The target is a DNA-packaging protein from Hyphomicrobiales, possibly shown here as a single domain, and the binder is an antibody Fv. Residues are numbered sequentially along each chain as shown.

Target sequence: MTNIVTIVEAKAHLNITDDADDALISSKVEAAEAFVGRWTLLPLASMATVPADLRQAVLMLTGHFYENREATLVGVSADEVPFGVWDLINPHREWSF

Starting design, heavy and light chains: VH: EVQLVESGGGLVQPGGSLRLSCAASGFPFNFISMNWVRQAPGKGLEWVSYIDPGGSEIYYADSVKGRFTISRDNAKNSLYLQMNSLRAEDTAVYYCARAKVFLVALFFHEALGYWGQGTLVTVSS VL: DIVMTQSPLSLPVTPGEPASISCRSSQSVVDDNGFNLLDWYLQKPGQSPQLLIYLASLRDSGVPDRFSGSGSGTDFTLKISRVEAEDVGVYYCMQSYDGSTFGQGTRLEIK

Every structure and every outcome below is computed: the effects are scores that a structure prediction model gives the interface, and no experiment has confirmed them.

Problem: The starting design is the first incumbent. In heavy-chain CDR-H1, Asn30 and Phe31 are neighbors, and the design N30T + F31Y changes both. Describe its predicted effect on binding.

Solution: Decline. In the incumbent, heavy-chain Asn30 hydrogen-bonds to target Asn90, and its backbone bonds to target Arg93. Phe31 packs against target Trp39, Trp86, Ile89, Asn90 and Arg93. Neither replacement is placed with confidence. Perhaps tyrosine's added hydroxyl suits this largely greasy pocket poorly, but the two substitutions came together and the blame cannot be divided. The incumbent stays.

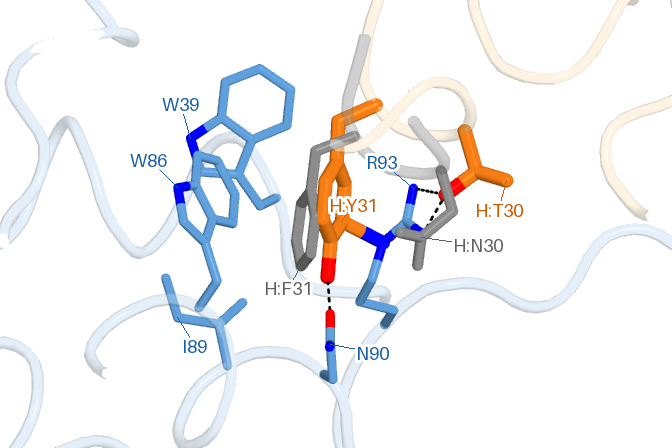
Heavy-chain N30T + F31Y, with the old side chains gray, the new ones orange and target residues Trp39, Trp86, Ile89, Asn90 and Arg93 blue. Here and below, any dashes link polar atoms that lie close in one sampled model; some don't hold up in repeat predictions, and the text doesn't count them.

Problem: Heavy-chain Phe31 is now changed alone, in the design F31W. A short answer for a report, please: what is the expected effect on binding?

Solution: Expected to diminish binding. Phenylalanine fills a site lined by target Trp39, Trp86, Ile89, Asn90 and Arg93, whereas the model gives the tryptophan no reliable position there. Tryptophan is also aromatic but larger, so the likely difficulty is size. The incumbent stays.

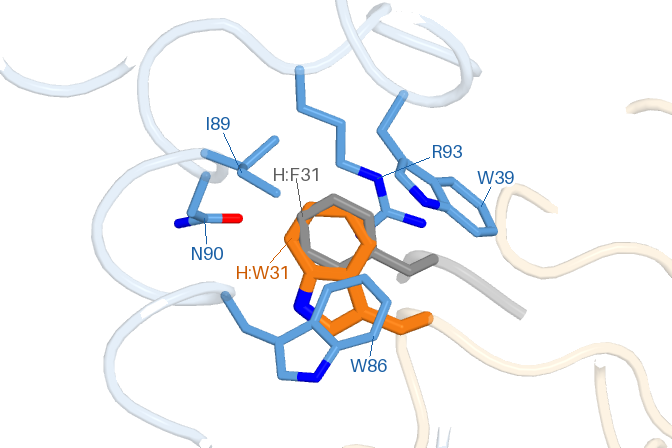
Heavy-chain F31W beside target residues Trp39, Trp86, Ile89, Asn90 and Arg93.

Problem: The design G54L + F107Y pairs a substitution in heavy-chain CDR-H2 with one in CDR-H3. What does it do to predicted binding?

Solution: It strengthens it, and the design becomes the incumbent. Heavy-chain Gly54 has no steady contact with the target, while Leu54 packs against target Arg93. Position 107 has no steady contact either before or after. The new leucine contact is the visible gain, probably because a side chain now covers the arginine where glycine had none, but the pair was never separated, so Tyr107 may also contribute.

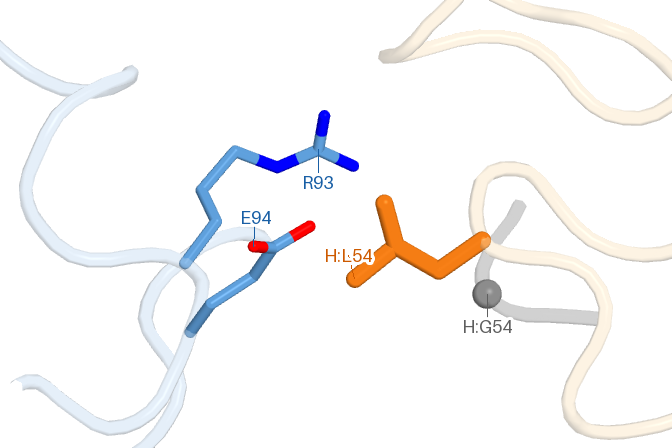
Heavy-chain G54L near target residues Arg93 and Glu94.

Problem: Heavy-chain Phe108 lies in CDR-H3. Claim: the F108I design and the incumbent are predicted to bind the target about equally. True or false?

Solution: False; the variant is predicted to bind far worse. Phe108 packs against target Ala34, Phe35 and Arg38, and the isoleucine that replaces it has no dependable placement. Isoleucine is still hydrophobic, so what is missing is presumably the size and flat aromatic face of the ring. The incumbent stays.

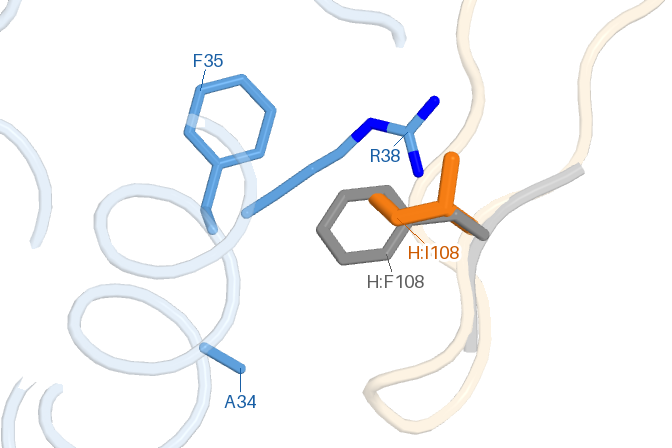
Heavy-chain F108I near target residues Ala34, Phe35 and Arg38.

Problem: Next to Leu54 in CDR-H2 sits heavy-chain Pro53. Describe the predicted binding consequence of P53D.

Solution: Improvement. Proline makes only marginal contact with target Arg93, whereas Asp53 forms a salt bridge with it. An acidic side chain facing a basic one is a natural explanation. This design is the new incumbent.

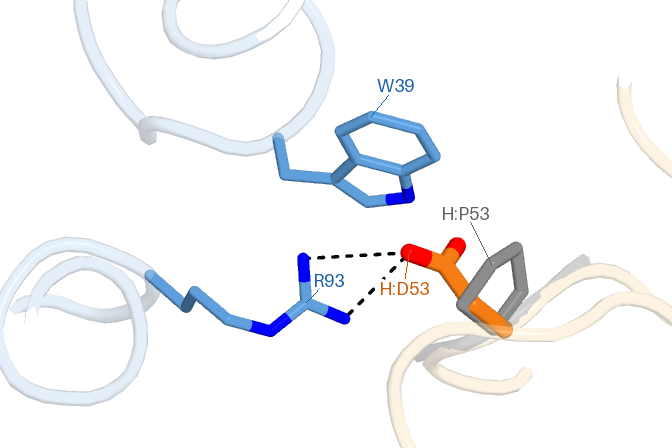
Heavy-chain P53D near target residues Trp39 and Arg93.

Problem: Heavy-chain Ile32 follows Phe31 in CDR-H1. In brief, what is the expected effect of I32F on binding?

Solution: Expected to enhance binding. Ile32 makes no steady contact with the target, but Phe32 packs against target Ala78 and Trp86. The larger aromatic side chain probably adds hydrophobic contact. Elsewhere, light-chain Leu58 now packs against target Val74, which may also help. The design becomes the incumbent.

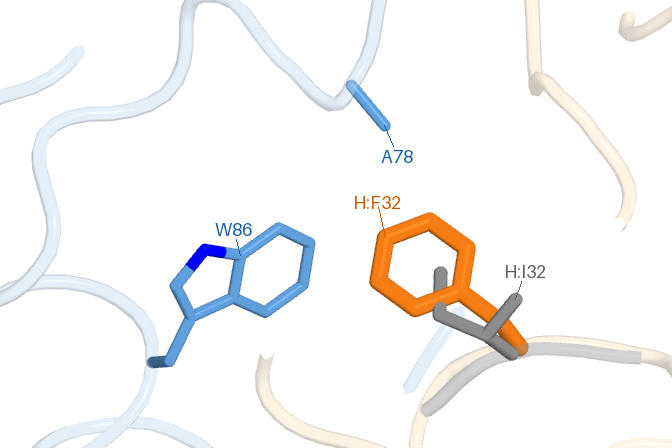
Heavy-chain I32F near target residues Ala78 and Trp86.

Problem: The design F31E + L54E places a glutamate in heavy-chain CDR-H1 and another in CDR-H2, both in the neighborhood of target Arg93. What does it do to predicted binding?

Solution: It weakens it by a large margin. Phe31's packing against Trp39, Trp86, Ile89, Asn90 and Arg93 of the target is no longer seen, nor is Leu54's against Arg93, and neither glutamate is confidently positioned. A charged side chain is probably a poor substitute for phenylalanine among hydrophobic residues, even with an arginine nearby. The share owed to each substitution is unknown. The incumbent stays.

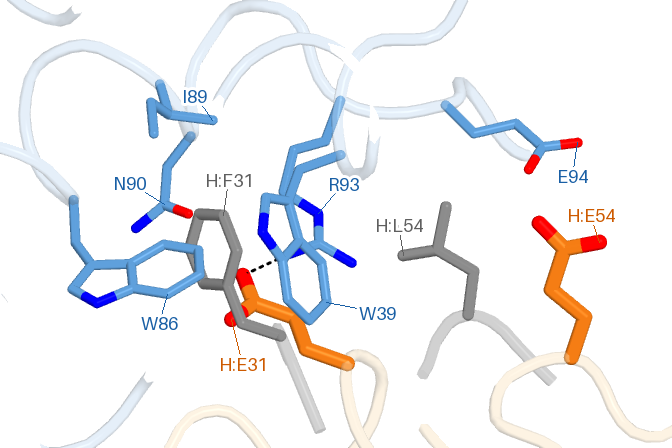
Heavy-chain F31E + L54E, with target residues Trp39, Trp86, Ile89, Asn90, Arg93 and Glu94.

Problem: Heavy-chain Tyr114 sits late in CDR-H3. Claim: the Y114K design and the incumbent are predicted to bind about equally. True or false?

Solution: True, about equally. Tyr114 packs against target Asp79 and hydrogen-bonds to it; Lys114 hardly reaches it. Meanwhile heavy-chain Lys100 packs against Asp79 and forms a salt bridge with it. That new charge pairing may offset the lost tyrosine contacts. The incumbent stays.

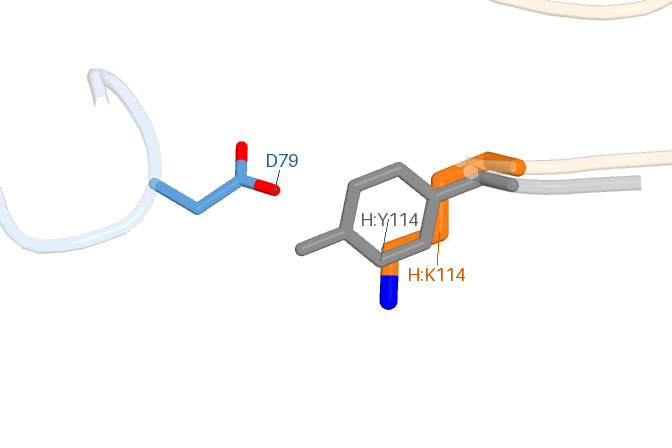
Heavy-chain Y114K near target residue Asp79.

Problem: Heavy-chain Asp53 is swapped for its uncharged, similarly sized relative in the design D53N. What is the predicted consequence for binding?

Solution: Decline, and a large one. The salt bridge from Asp53 to target Arg93 disappears, leaving Asn53 with slight contact to target Trp39 and Arg93. Heavy-chain Leu54 also loses its packing against Arg93. Because asparagine nearly matches aspartate in size, the missing negative charge is the likeliest cause. The incumbent stays.

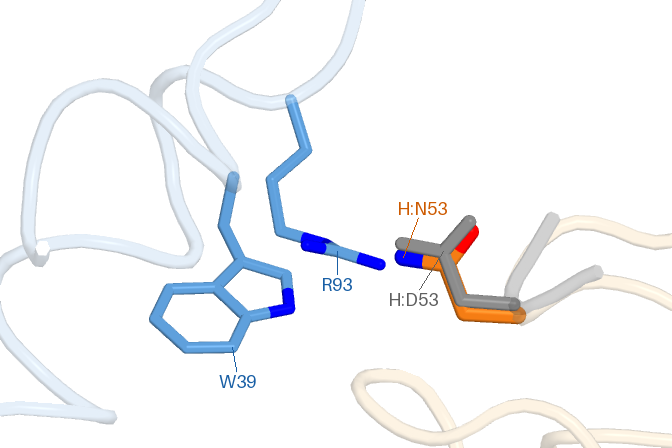
Heavy-chain D53N near target residues Trp39 and Arg93.

Problem: The same heavy-chain position receives a basic side chain in D53R. What, briefly, is the expected effect on binding?

Solution: Expected to diminish binding greatly. The salt bridge with target Arg93 is gone, and the model does not settle on a position for the new side chain. Two positive charges near each other would be expected to repel. The incumbent stays.

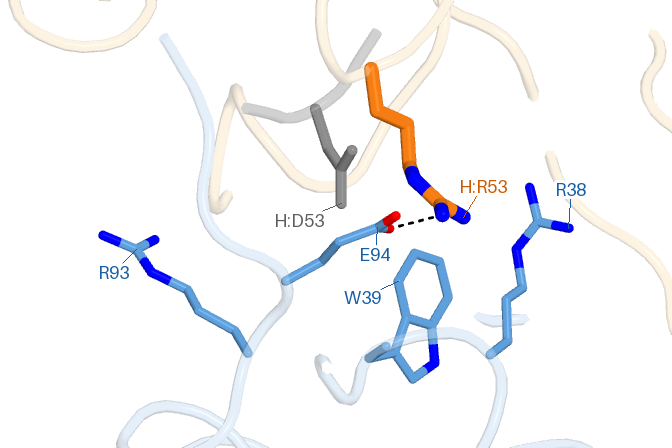
Heavy-chain D53R, with target residues Arg38, Trp39, Arg93 and Glu94.

Problem: The design G26N + L103Y alters heavy-chain CDR-H1 and CDR-H3 together. What does it do to predicted binding?

Solution: Nothing notable; it holds steady. Position 26 has only a fleeting contact with target Phe83 in both designs. Leu103 packs against target Ala31, and Tyr103 extends this to Ala34 and Phe35, while backbone hydrogen bonding to Val76 persists and Gly75 joins it. Heavy-chain Phe102 also gains packing against Gly75, but Leu106 loses Glu30 and Ala31. Gains and losses may roughly cancel. The incumbent stays.

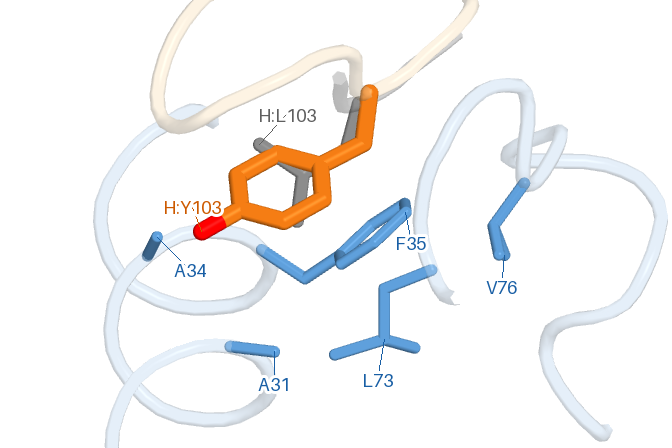
Heavy-chain L103Y near target residues Ala31, Ala34, Phe35, Leu73 and Val76.

Problem: Heavy-chain Ser56 is in CDR-H2. Claim: the S56T design and the incumbent are predicted to bind about equally. True or false?

Solution: True, about equally. Neither serine nor threonine makes a steady contact with the target, and the two are chemically alike, so little change is unsurprising. The incumbent stays.

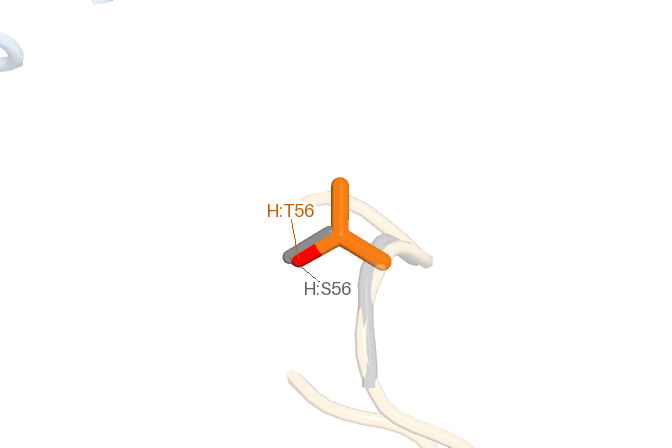
Heavy-chain S56T, with no target residue close enough to be drawn.

Problem: Heavy-chain Phe102, in CDR-H3, becomes leucine in F102L. Describe the predicted effect on binding.

Solution: None. Both side chains pack against target Ser77. Nearby, heavy-chain Leu103 gains Ala34 while Leu106 loses Ala31. An aromatic ring seems unnecessary here, where another hydrophobic side chain keeps the same contact. The incumbent stays.

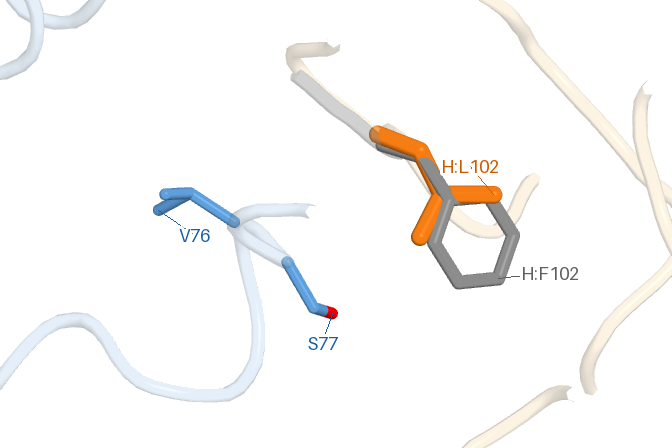
Heavy-chain F102L near target residues Val76 and Ser77.

Problem: The light chain's Leu58, in CDR-L2, is replaced in L58M. What is the expected effect on binding, in short?

Solution: Expected to have no effect. Leucine and methionine both pack against target Val74; each is hydrophobic, and they are similar in size. The incumbent stays.

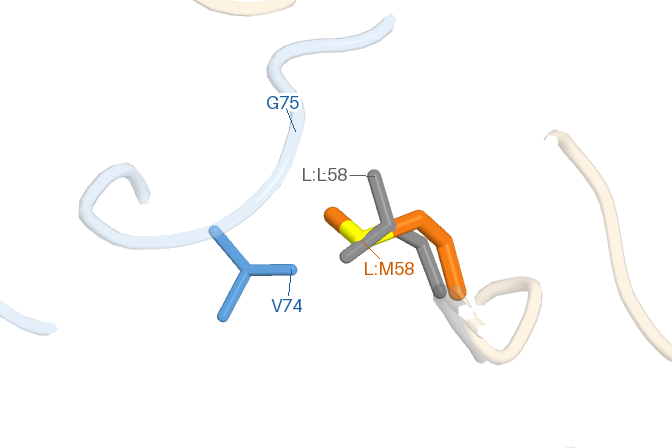
Light-chain L58M near target residues Val74 and Gly75.

Problem: Heavy-chain Leu54 undergoes the same kind of exchange in L54M. What does this do to predicted binding?

Solution: Nothing notable. Met54 keeps the packing against target Arg93 and adds Glu94, yet the extra contact brings no predicted gain. The incumbent stays.

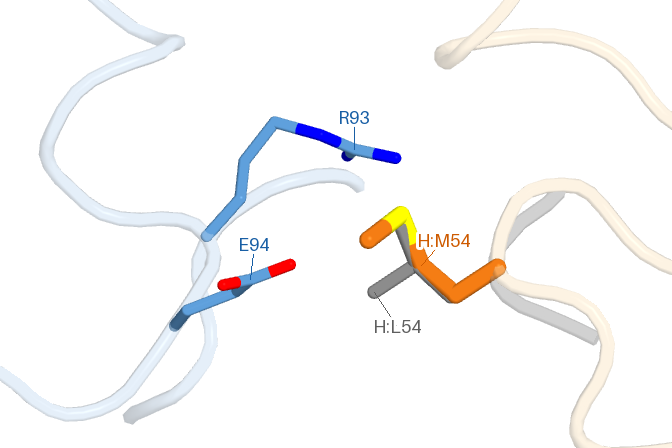
Heavy-chain L54M near target residues Arg93 and Glu94.

Problem: Heavy-chain Val101 lies in CDR-H3. Claim: V101I and the incumbent are predicted to bind about equally. True or false?

Solution: True, about equally. Val101 packs against target Arg38, Trp39 and Ala78; Ile101 keeps only Arg38. The backbone hydrogen bond with Ala78 survives, which may help explain the tolerance. The incumbent stays.

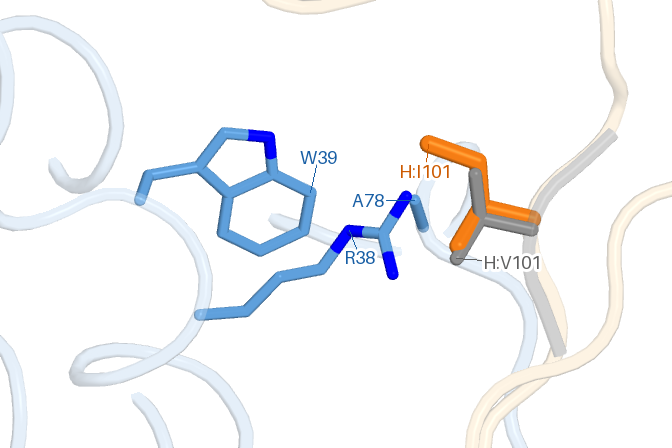
Heavy-chain V101I near target residues Arg38, Trp39 and Ala78.

Problem: Heavy-chain Gly26, at the start of CDR-H1, is substituted alone in G26S. What is the predicted consequence?

Solution: None. Glycine's faint contact with target Phe83 is lost, but there was little to lose. The incumbent stays.

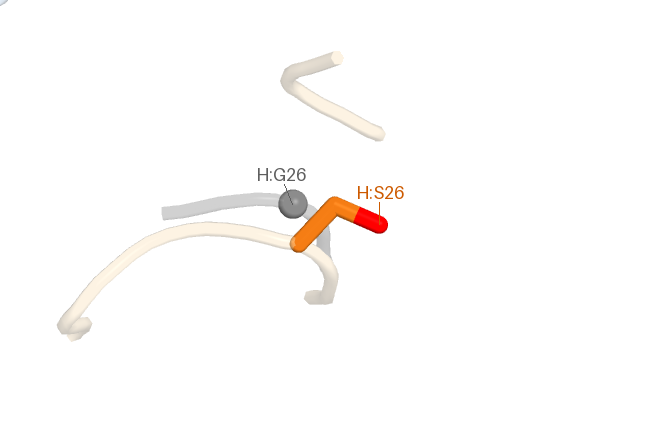
Heavy-chain G26S, with no target residue close enough to be drawn.

Problem: Light-chain Asn33, in CDR-L1, gains a negative charge in N33D. What is the expected effect on binding?

Solution: Expected to have no effect. Neither side chain steadily touches the target, so the added charge has no evident partner. The incumbent stays.

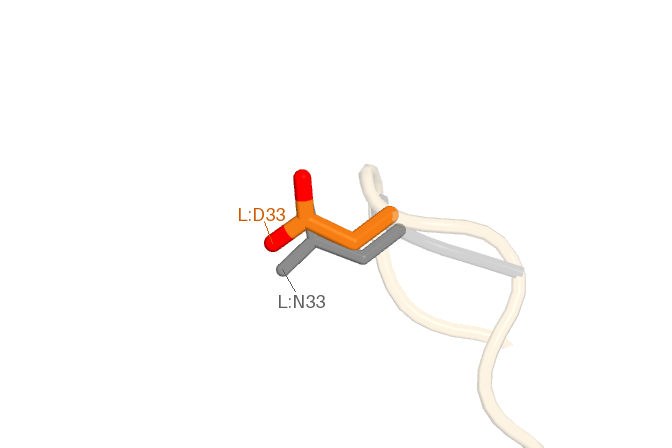
Light-chain N33D, with no target residue close enough to be drawn.

The overall best is therefore the design carrying heavy-chain G54L + F107Y, P53D and I32F. It is predicted to bind far better than the starting design, though the model's confidence in its interface is only moderate.

Best design, heavy and light chains: VH: EVQLVESGGGLVQPGGSLRLSCAASGFPFNFFSMNWVRQAPGKGLEWVSYIDDLGSEIYYADSVKGRFTISRDNAKNSLYLQMNSLRAEDTAVYYCARAKVFLVALYFHEALGYWGQGTLVTVSS VL: DIVMTQSPLSLPVTPGEPASISCRSSQSVVDDNGFNLLDWYLQKPGQSPQLLIYLASLRDSGVPDRFSGSGSGTDFTLKISRVEAEDVGVYYCMQSYDGSTFGQGTRLEIK

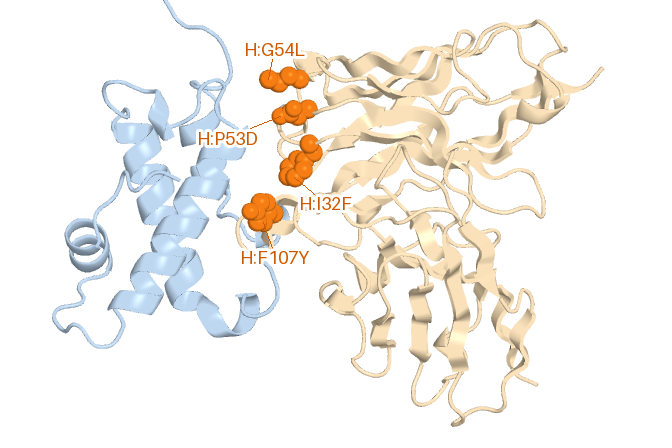
The whole complex, target pale blue and binder pale orange, with the side chains that differ from the starting design as orange spheres.

What does this target want from a binder? The predictions favor a heavy chain that does most of the work. At position 31, they favor phenylalanine among target Trp39, Trp86 and Ile89: tryptophan alone fared worse, as did tyrosine and glutamate, each tested alongside another substitution. Phenylalanine also suits position 32, against Ala78 and Trp86, and position 108, where isoleucine was far worse.

Target Arg93 calls for a negative charge at heavy-chain position 53. Aspartate beat proline, and losing or reversing its charge was costly. Beside it, position 54 appears to want an uncharged hydrophobic side chain, leucine or methionine, though leucine's benefit arrived with F107Y and glutamate's harm with F31E.

Other contacts look more forgiving. Position 102 accepts phenylalanine or leucine, position 101 valine or isoleucine, and light-chain position 58 leucine or methionine. Tyrosine at 103 was tolerated alongside G26N. Target Asp79 can be met by Tyr114 or, when that becomes lysine, by Lys100. The salt bridges from heavy-chain Arg98 to Asp79 and from Glu110 to target Arg38 were never tested by substitution, so keeping them is merely prudent.

Above all, the predictions advise against disturbing Phe31 or Phe108, and against removing the negative charge that faces Arg93. Changes at heavy-chain positions 26 and 56 or light-chain position 33, which have little or no contact with the target, offered no predicted gain.